# A minibinder against a Haloprofundus universal stress protein

The target is a universal stress protein from Haloprofundus, or possibly one domain of it.

Target sequence: MKRVIMPVDAEPERLDGQLATLDRLFDRADVEVTVLYVYEEIDSPADEAGKTVIESINENIESLRDAPDTVERAGTRLADDGVEASVLTTVGEPKQAIQDVAEEIDADVILIGNSRRTPVGKAVFGSVTQGIILEGDRPVLVAN

The starting design is a minibinder of 67 residues: PFFFAETFGRGPVIAFSRRAFKRALREEPPEGETEREYFNRLLSEALERADAVIILPDDVPPYYVIN

The predicted pose of the binder on its target:
């Protein structure tokens, strides 16, 4: 049984690539997937009044914001495919949250997506992806 | 960078060692290209040739992770 952590964001094409890669590379009976969505914290302003409001928003952010449609879709698609899966949401900075959850579940691999394109079709990888690849100590699988 | 390609499941996968990948970013960028630009180019070029790319910690072969 391989434990895959699959961070998901709002981009449906990134999720489509993650799901296709999972299907190609793993036997569905031999994998369990943690779908992870990270609510990004809102940065606190310097003044005390704004800081108090922002801290309250961050403490309640899951009740104040819906997760993107891709999170439900990932759970539904994995269930329809007979893949053992769970959906986890957390609040924090995405790179650190992904690393922390991967450590907590002892993930065998982090499966990240790759669909962001420039106007000329060139793939662009953000700082979260770069950090996960360069700073982690776990295998990282980058979906096409 | 040190990498290889193998077919796993139904498609080719390109594997990099994390150490080799990081060394390439530091030592091999063409003139006028930053490490971040080179990172994007290396990974994008690998994904043009493969269905996925895997970055492995040292001494872990890809078949320990994927079949």

The site on the target has three parts: a loop and helix running from Ala123 to Leu134, the stretch from Pro139 to Asn144 with its β-strand, and a patch around Lys2, Leu25 and Phe26. The binder meets them with two helices, its third strand and its C-terminal tail.

All structures and binding effects here are computed estimates, untested by experiment. Each mutant is made from, and compared with, the best design so far, called the incumbent. Substitutions are always in the binder.

## The tail, loops and helices

Problem: Tyr64, in the tail, hydrogen-bonds through its backbone to target Lys2. Does Tyr64 to Glu gain or lose affinity?

Solution: Neither; predicted affinity is conserved, and the incumbent stays. Glutamate makes the same bond, presumably because a backbone contact asks little of the side chain.

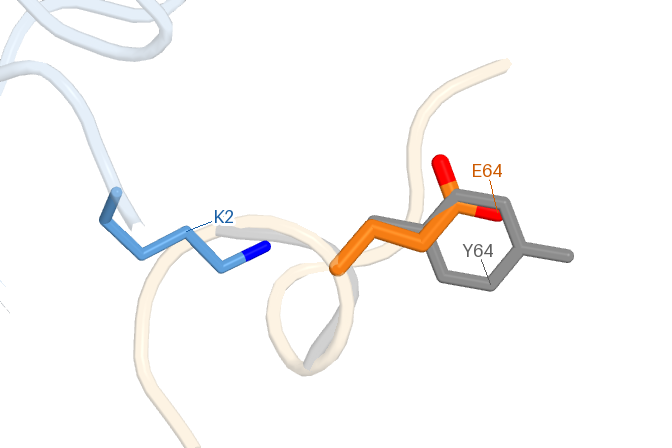
Tyr64 to Glu beside target Lys2, with the old side chain gray, the new one orange and target residues blue. Dashes in these pictures mark polar contacts in a single prediction; some don't hold up in repeat predictions, and the text doesn't count them.

Problem: Binder Leu25, in the first helix, rests on target Leu134. Leu47, in the second, lies against target Asn114, Phe125 and Asn144, while strand residue Ile55 touches target Ile133. Can we order Leu25 to Val, Leu47 to Arg and Ile55 to Leu together without risking binding?

Solution: No, predicted binding drops sharply. Val25 loses steady contact, Arg47 gives up Phe125 while adding a hydrogen bond to Asn144, and Leu55 keeps the old contacts. Lost hydrophobic packing is a plausible cause, but no single substitution can be blamed.

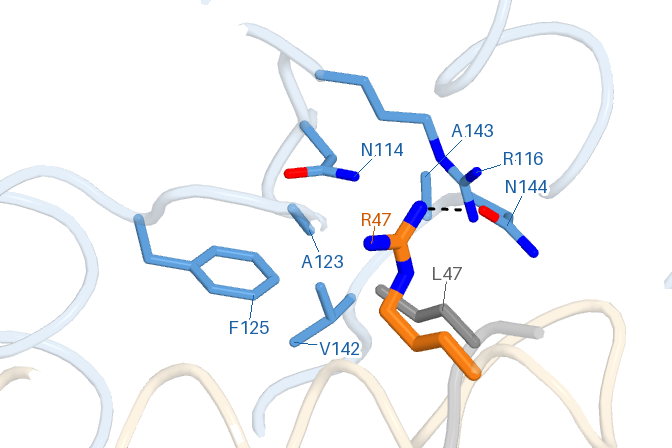
Leu47 to Arg among target Asn114, Phe125, Val142 and Asn144.

Problem: Phe39, in the second helix, nestles against target Phe125, Gln130, Ile133 and Leu134. If the incumbent acquires Phe39 to Arg, which way does binding move?

Solution: Downward, the prediction says. Arginine hydrogen-bonds to Gln130 but lets go of Phe125 and Ile133. A flexible, charged chain probably covers this oily surface less well than a phenyl ring.

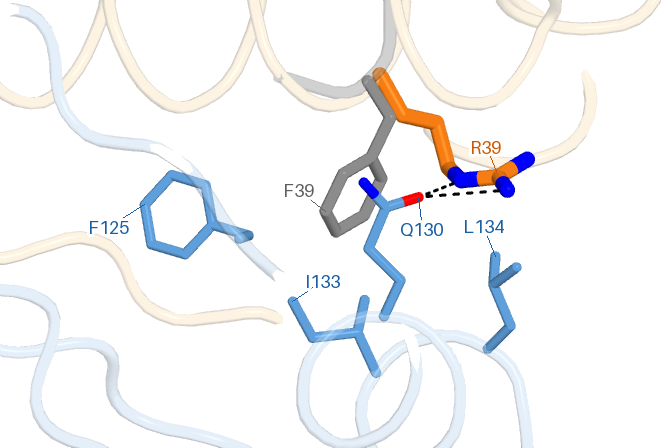
Phe39 to Arg with target Phe125, Gln130, Ile133 and Leu134.

Problem: Helical residues Phe21 and Leu43 touch target Leu134 and Phe125 respectively, and loop residue Pro57 lies on target Arg138 and Pro139. Is a mutant with Phe21 to Leu, Leu43 to Trp and Pro57 to Leu an improvement?

Solution: No, it is predicted to be a long step backward. The modeled complex is too uncertain to read contacts from, so the cause remains open.

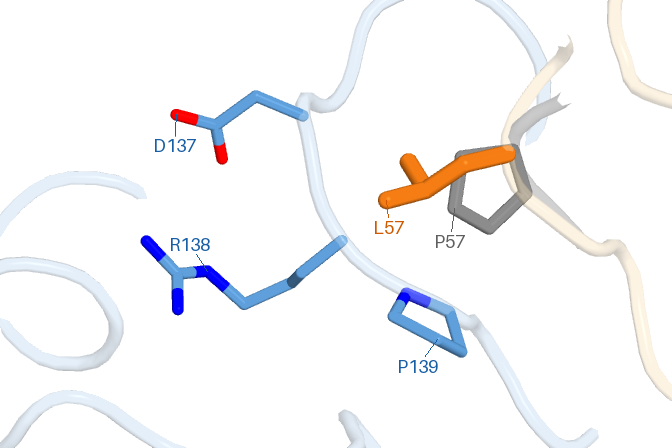
Pro57 to Leu near target Asp137, Arg138 and Pro139.

Problem: Loop residue Arg10 forms a salt bridge with target Asp23. What does Arg10 to Lys do to binding?

Solution: Nothing notable; predicted binding holds steady, and the incumbent remains. Lysine drops the bridge and only grazes target Arg24. The bridge also disappears with Tyr64 to Glu at no evident cost, so it seems dispensable.

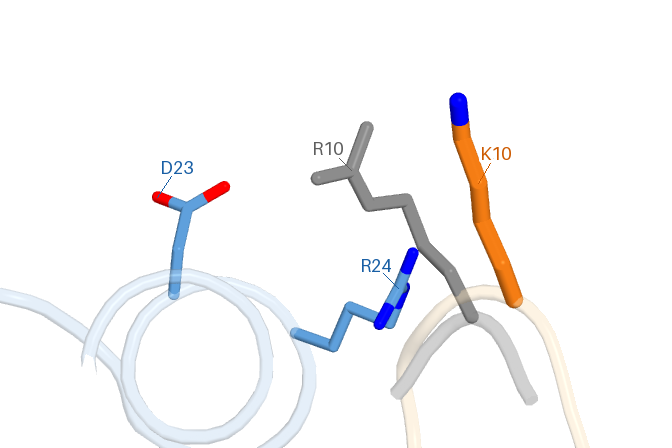
Arg10 to Lys near target Asp23 and Arg24.

Problem: In the first helix, Arg18 and Lys22 hydrogen-bond to the backbones of target Gly136 and Leu134 respectively. Tyr64 has its bond to target Lys2. Is binding lower or higher after Arg18 to Leu, Lys22 to Arg and Tyr64 to Arg?

Solution: Neither; it is computed to be essentially the same, so none is kept. Both new arginines preserve the old bonds. Leu18 trades its hydrogen bond for packing on Leu134, perhaps compensating for binder Phe21 and Leu25, which lose that contact.

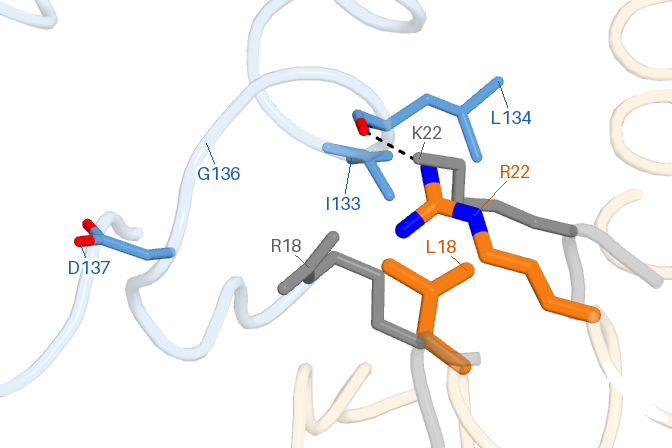
Arg18 to Leu and Lys22 to Arg beside target Ile133, Leu134 and Gly136.

Problem: Lys22 and Tyr64 retain the bonds just described, while tail residue Tyr63 has no lasting target contact. Does combining Lys22 to Arg, Tyr63 to Glu and Tyr64 to Glu gain or lose affinity?

Solution: It gains predicted affinity and becomes the incumbent. Arg22 packs against target Leu134, Glu64 keeps its backbone bond, and Glu63 makes no steady contact. Binder Asn67 adds a backbone hydrogen bond with target Leu25, suggesting a better-seated tail. Tyr64 to Glu was neutral alone, but we cannot apportion the gain within this combination.

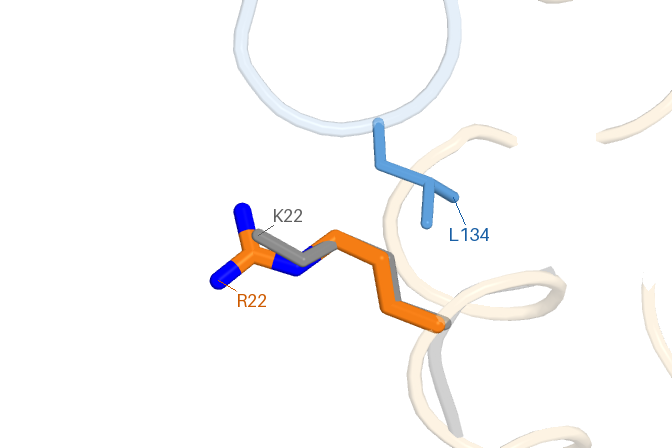
Lys22 to Arg beside target Leu134.

## The third strand and the helical face

Problem: Ile55 pairs its backbone with target Val140 and sets its side chain against target Ile133. Can we order Ile55 to Val without risking binding?

Solution: Yes, binding is expected to improve, and this mutant takes over as incumbent. Valine keeps both contacts, and binder Arg18 now packs on target Leu134. Valine has the β-branching that suits strands but one less carbon, which may let the surfaces fit more comfortably.

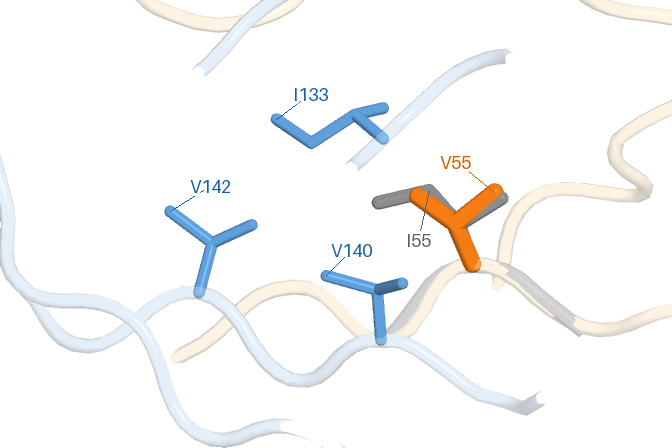
Ile55 to Val with target Ile133, Val140 and Val142.

Problem: Ala24, in the first helix, has no lasting contact with the target. If the incumbent acquires Ala24 to His, which way does binding move?

Solution: Upward in the prediction, so His24 is carried forward. It makes no steady contact either. Binder Leu47 gains packing on target Val142 while some other contacts fade. Any effect is probably indirect, and the contacts do not explain it.

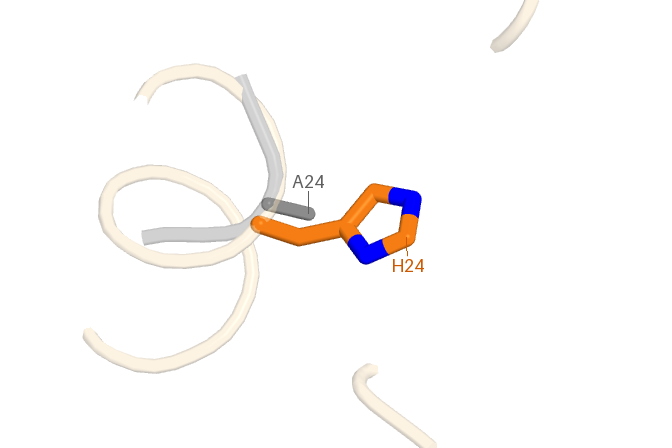
Ala24 to His, with no target residue close enough to draw.

Problem: Leu43, in the second helix, leans on target Phe125. Is Leu43 to Gly an improvement?

Solution: No, it is a large predicted setback. Glycine scarcely reaches Phe125, and binder Phe21 and Leu25 come away from target Leu134. Removing the side chain likely leaves a cavity, and glycine also tends to destabilize helices.

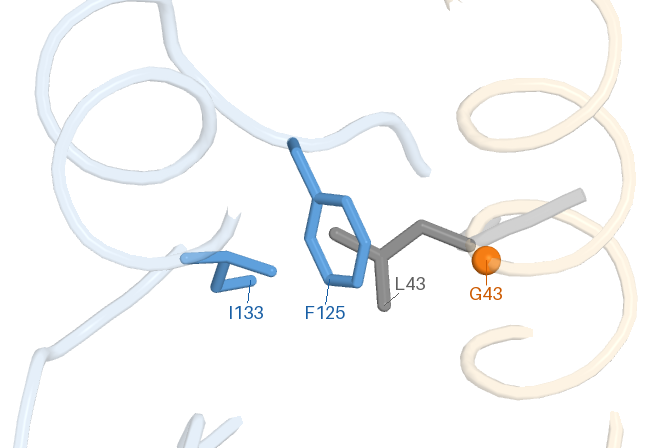
Leu43 to Gly with target Phe125 and Ile133.

Problem: Phe21 touches target Leu134. At the entry to the third strand, Asp51 and Ala52 only brush the target, around Thr21 and Asn144. What do Phe21 to Trp, Asp51 to His and Ala52 to Arg do to binding?

Solution: Together they greatly weaken predicted binding. Trp21 has no steady contact, while His51 makes a backbone bond with Asn144. Arg52 hydrogen-bonds to Thr21 but brings positive charge close to target Arg24. Repulsion and lost packing could both contribute.

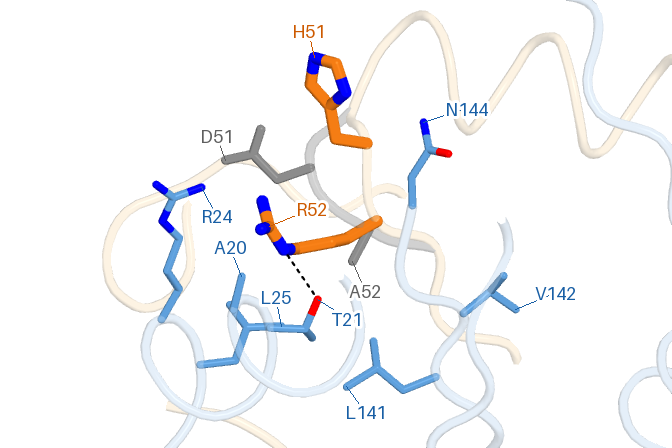
Ala52 to Arg and Asp51 to His near target Thr21, Arg24, Leu25 and Asn144.

Problem: In the incumbent, Arg18 hydrogen-bonds to the backbones of target Ile133, Gly136 and Arg138, and lies along target Leu134. Is binding lower or higher after Arg18 to Ser?

Solution: Much lower, by prediction. Serine holds none of these contacts. Leucine was tolerated here in an earlier combination and still touched Leu134, so reach and packing may matter as well as hydrogen bonding. Serine seems too short for either.

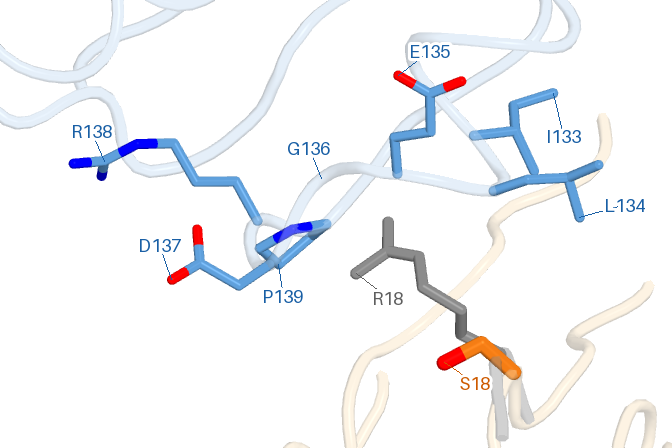
Arg18 to Ser beside the target segment from Ile133 to Pro139.

Problem: Return to Leu43 and its contact with target Phe125. Does Leu43 to Val gain or lose affinity?

Solution: It loses a great deal of predicted affinity. Valine touches both Phe125 and target Ile133, yet binder Phe21 and Leu25 again leave target Leu134. Like glycine, valine is shorter than leucine and less comfortable in a helix, so it may support the neighboring packing poorly.

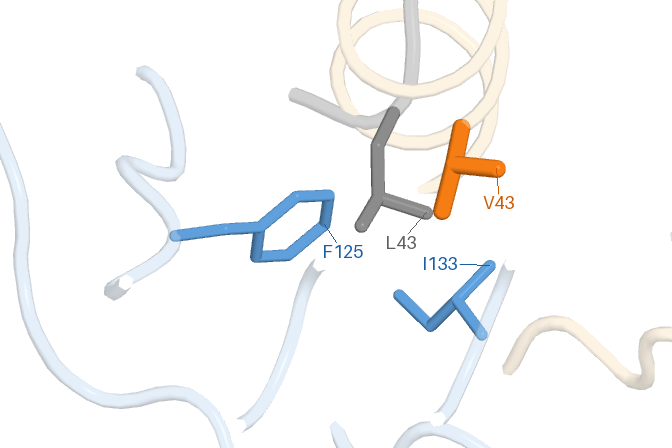
Leu43 to Val with target Phe125 and Ile133.

## The strand pairing and its neighbors

Problem: Val55 touches target Ile133 and pairs with target Val140. Can we order Val55 to Ala without risking binding?

Solution: No, binding is expected to fall steeply. The backbone bond survives, but the Ile133 contact goes, as does binder Leu56's packing on target Pro139. A lone methyl group is probably too small to fill the space.

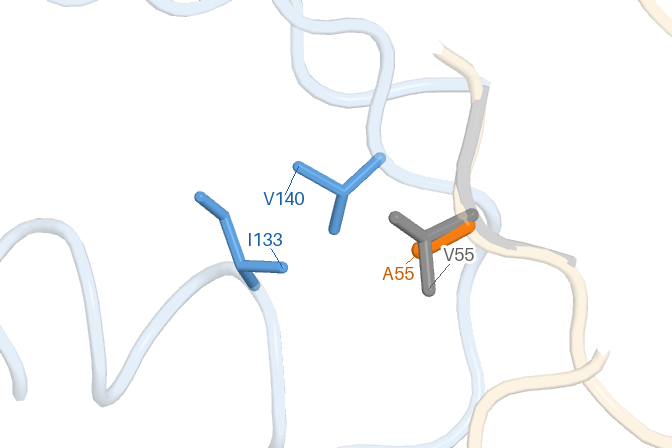
Val55 to Ala with target Ile133 and Val140.

Problem: Ala52 lightly touches the target. In the tail, Glu64 bonds to target Lys2, and Ile66 rests on target Leu25 and Phe26. If the incumbent acquires Ala52 to Lys, Glu64 to Ala and Ile66 to Thr, which way does binding move?

Solution: Far downward, according to the model. Lys52 reaches target Leu25 but sits near positively charged target Arg24. Ala64 loses its bond, Thr66 leaves the hydrophobic patch, and binder Asn67's backbone bond disappears. A loosened tail and charge repulsion are both plausible causes.

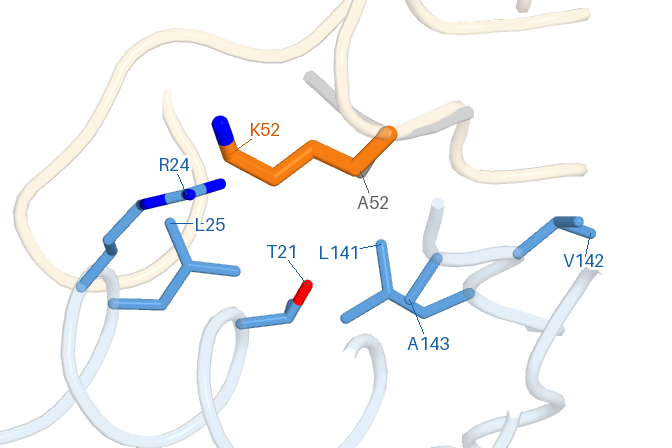
Ala52 to Lys near target Thr21, Arg24 and Leu25.

Problem: Phe39 still spans target Phe125, Gln130, Ile133 and Leu134. Is Phe39 to Trp an improvement?

Solution: No, predicted binding is far worse. Tryptophan keeps Ile133 and Leu134 but misses Phe125 and Gln130, and binder Arg36 loses its hydrogen bond to the Phe125 backbone. Arginine at position 39 also lost Phe125, which suggests that this hollow favors phenylalanine's particular shape.

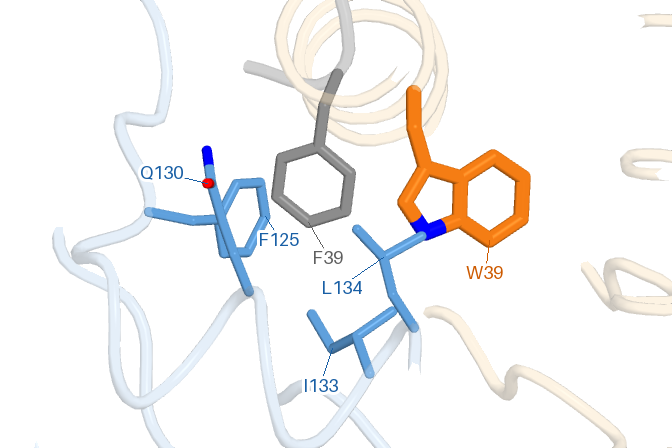
Phe39 to Trp with target Phe125, Gln130, Ile133 and Leu134.

Problem: Val55 remains against target Ile133 and paired with target Val140. What does Val55 to Ile do to binding?

Solution: It weakens predicted binding, in agreement with the earlier change in the opposite direction. The contacts are unchanged and offer no explanation, though subtle crowding by the extra carbon would fit both results.

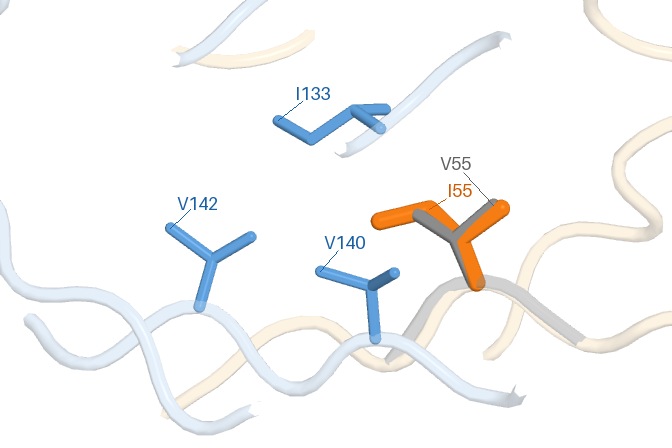
Val55 to Ile with target Ile133, Val140 and Val142.

Problem: Val55, Glu64 and Asn67 make backbone bonds to target Val140, Lys2 and Leu25 respectively. Is binding lower or higher after Val55 to Ile, Glu64 to Tyr and Asn67 to Gln?

Solution: Much lower in the computed comparison, although all three bonds persist. Ile55 alone costs less, so the tail substitutions probably add to the loss in a way the contacts do not reveal.

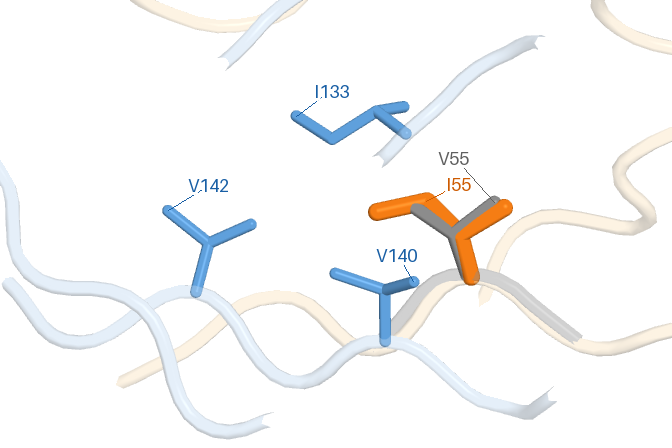
Val55 to Ile, from the triple mutant, with target Ile133, Val140 and Val142.

Problem: Phe39 and Leu47 both touch target Phe125, Leu47 also reaches target Val142 and Asn144, and strand residue Ile54 lies on target Leu141. Does combining Phe39 to Tyr, Leu47 to Asn and Ile54 to Leu gain or lose affinity?

Solution: Predicted affinity falls substantially. Tyr39 loses Phe125 and target Gln130, Asn47 retains only Asn144, and Leu54 keeps Leu141. More polar side chains likely suit the Phe125 surface poorly, though their separate effects are unknown.

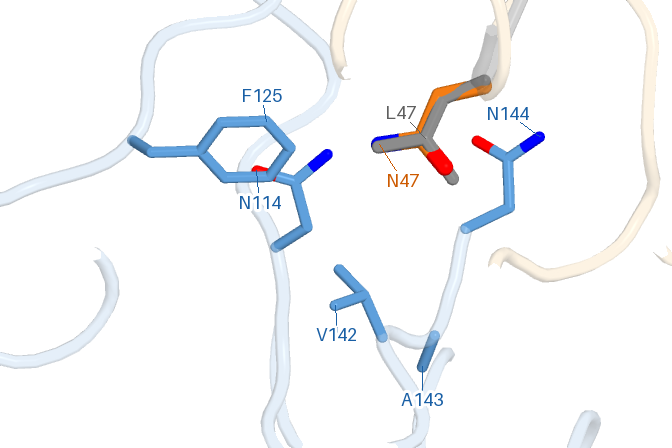
Leu47 to Asn among target Asn114, Phe125, Val142 and Asn144.

## What this target wants from a binder

The best design carries Lys22 to Arg, Ala24 to His, Ile55 to Val, Tyr63 to Glu and Tyr64 to Glu. Its modeled interface is confident, and it is predicted to bind far better than the start.

Final sequence: PFFFAETFGRGPVIAFSRRAFRRHLREEPPEGETEREYFNRLLSEALERADAVIVLPDDVPPEEVIN

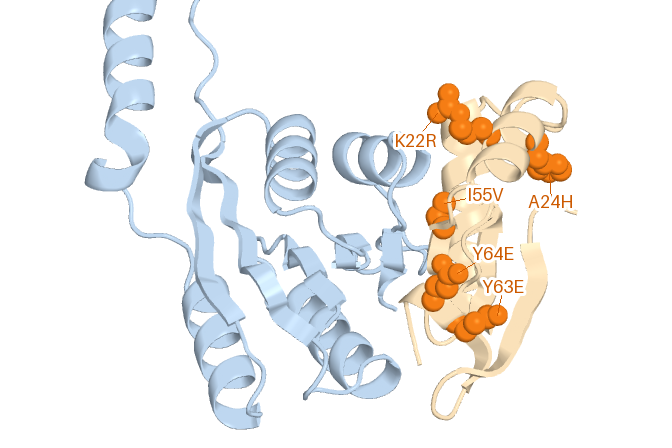
The final complex, with the target pale blue, the binder pale orange and the side chains that differ from the start as orange spheres.

The predictions favor a closely fitted hydrophobic face over target Phe125, Ile133 and Leu134. On the binder, that means phenylalanine at 39 and leucine at 43, with weaker evidence from combined substitutions for Phe21, Leu25 and Leu47. Position 18 appears to need a side chain long enough to reach target Leu134, and arginine there adds hydrogen bonds to the target's backbone.

The favored design pairs binder Val53 and Val55 with the target's strand, and at 55 valine outperforms both isoleucine and alanine. Its tail sets hydrophobic Ile66 against target Leu25 and Phe26, flanked by backbone bonds from positions 64 and 67. Binder Arg10's salt bridge looks optional.

The predictions argue against shrinking binder positions 18, 43 or 55 too far, putting a larger or charged residue at 39, or uncovering target Phe125. More tentatively, they advise against positive charge at binder position 52, next to target Arg24.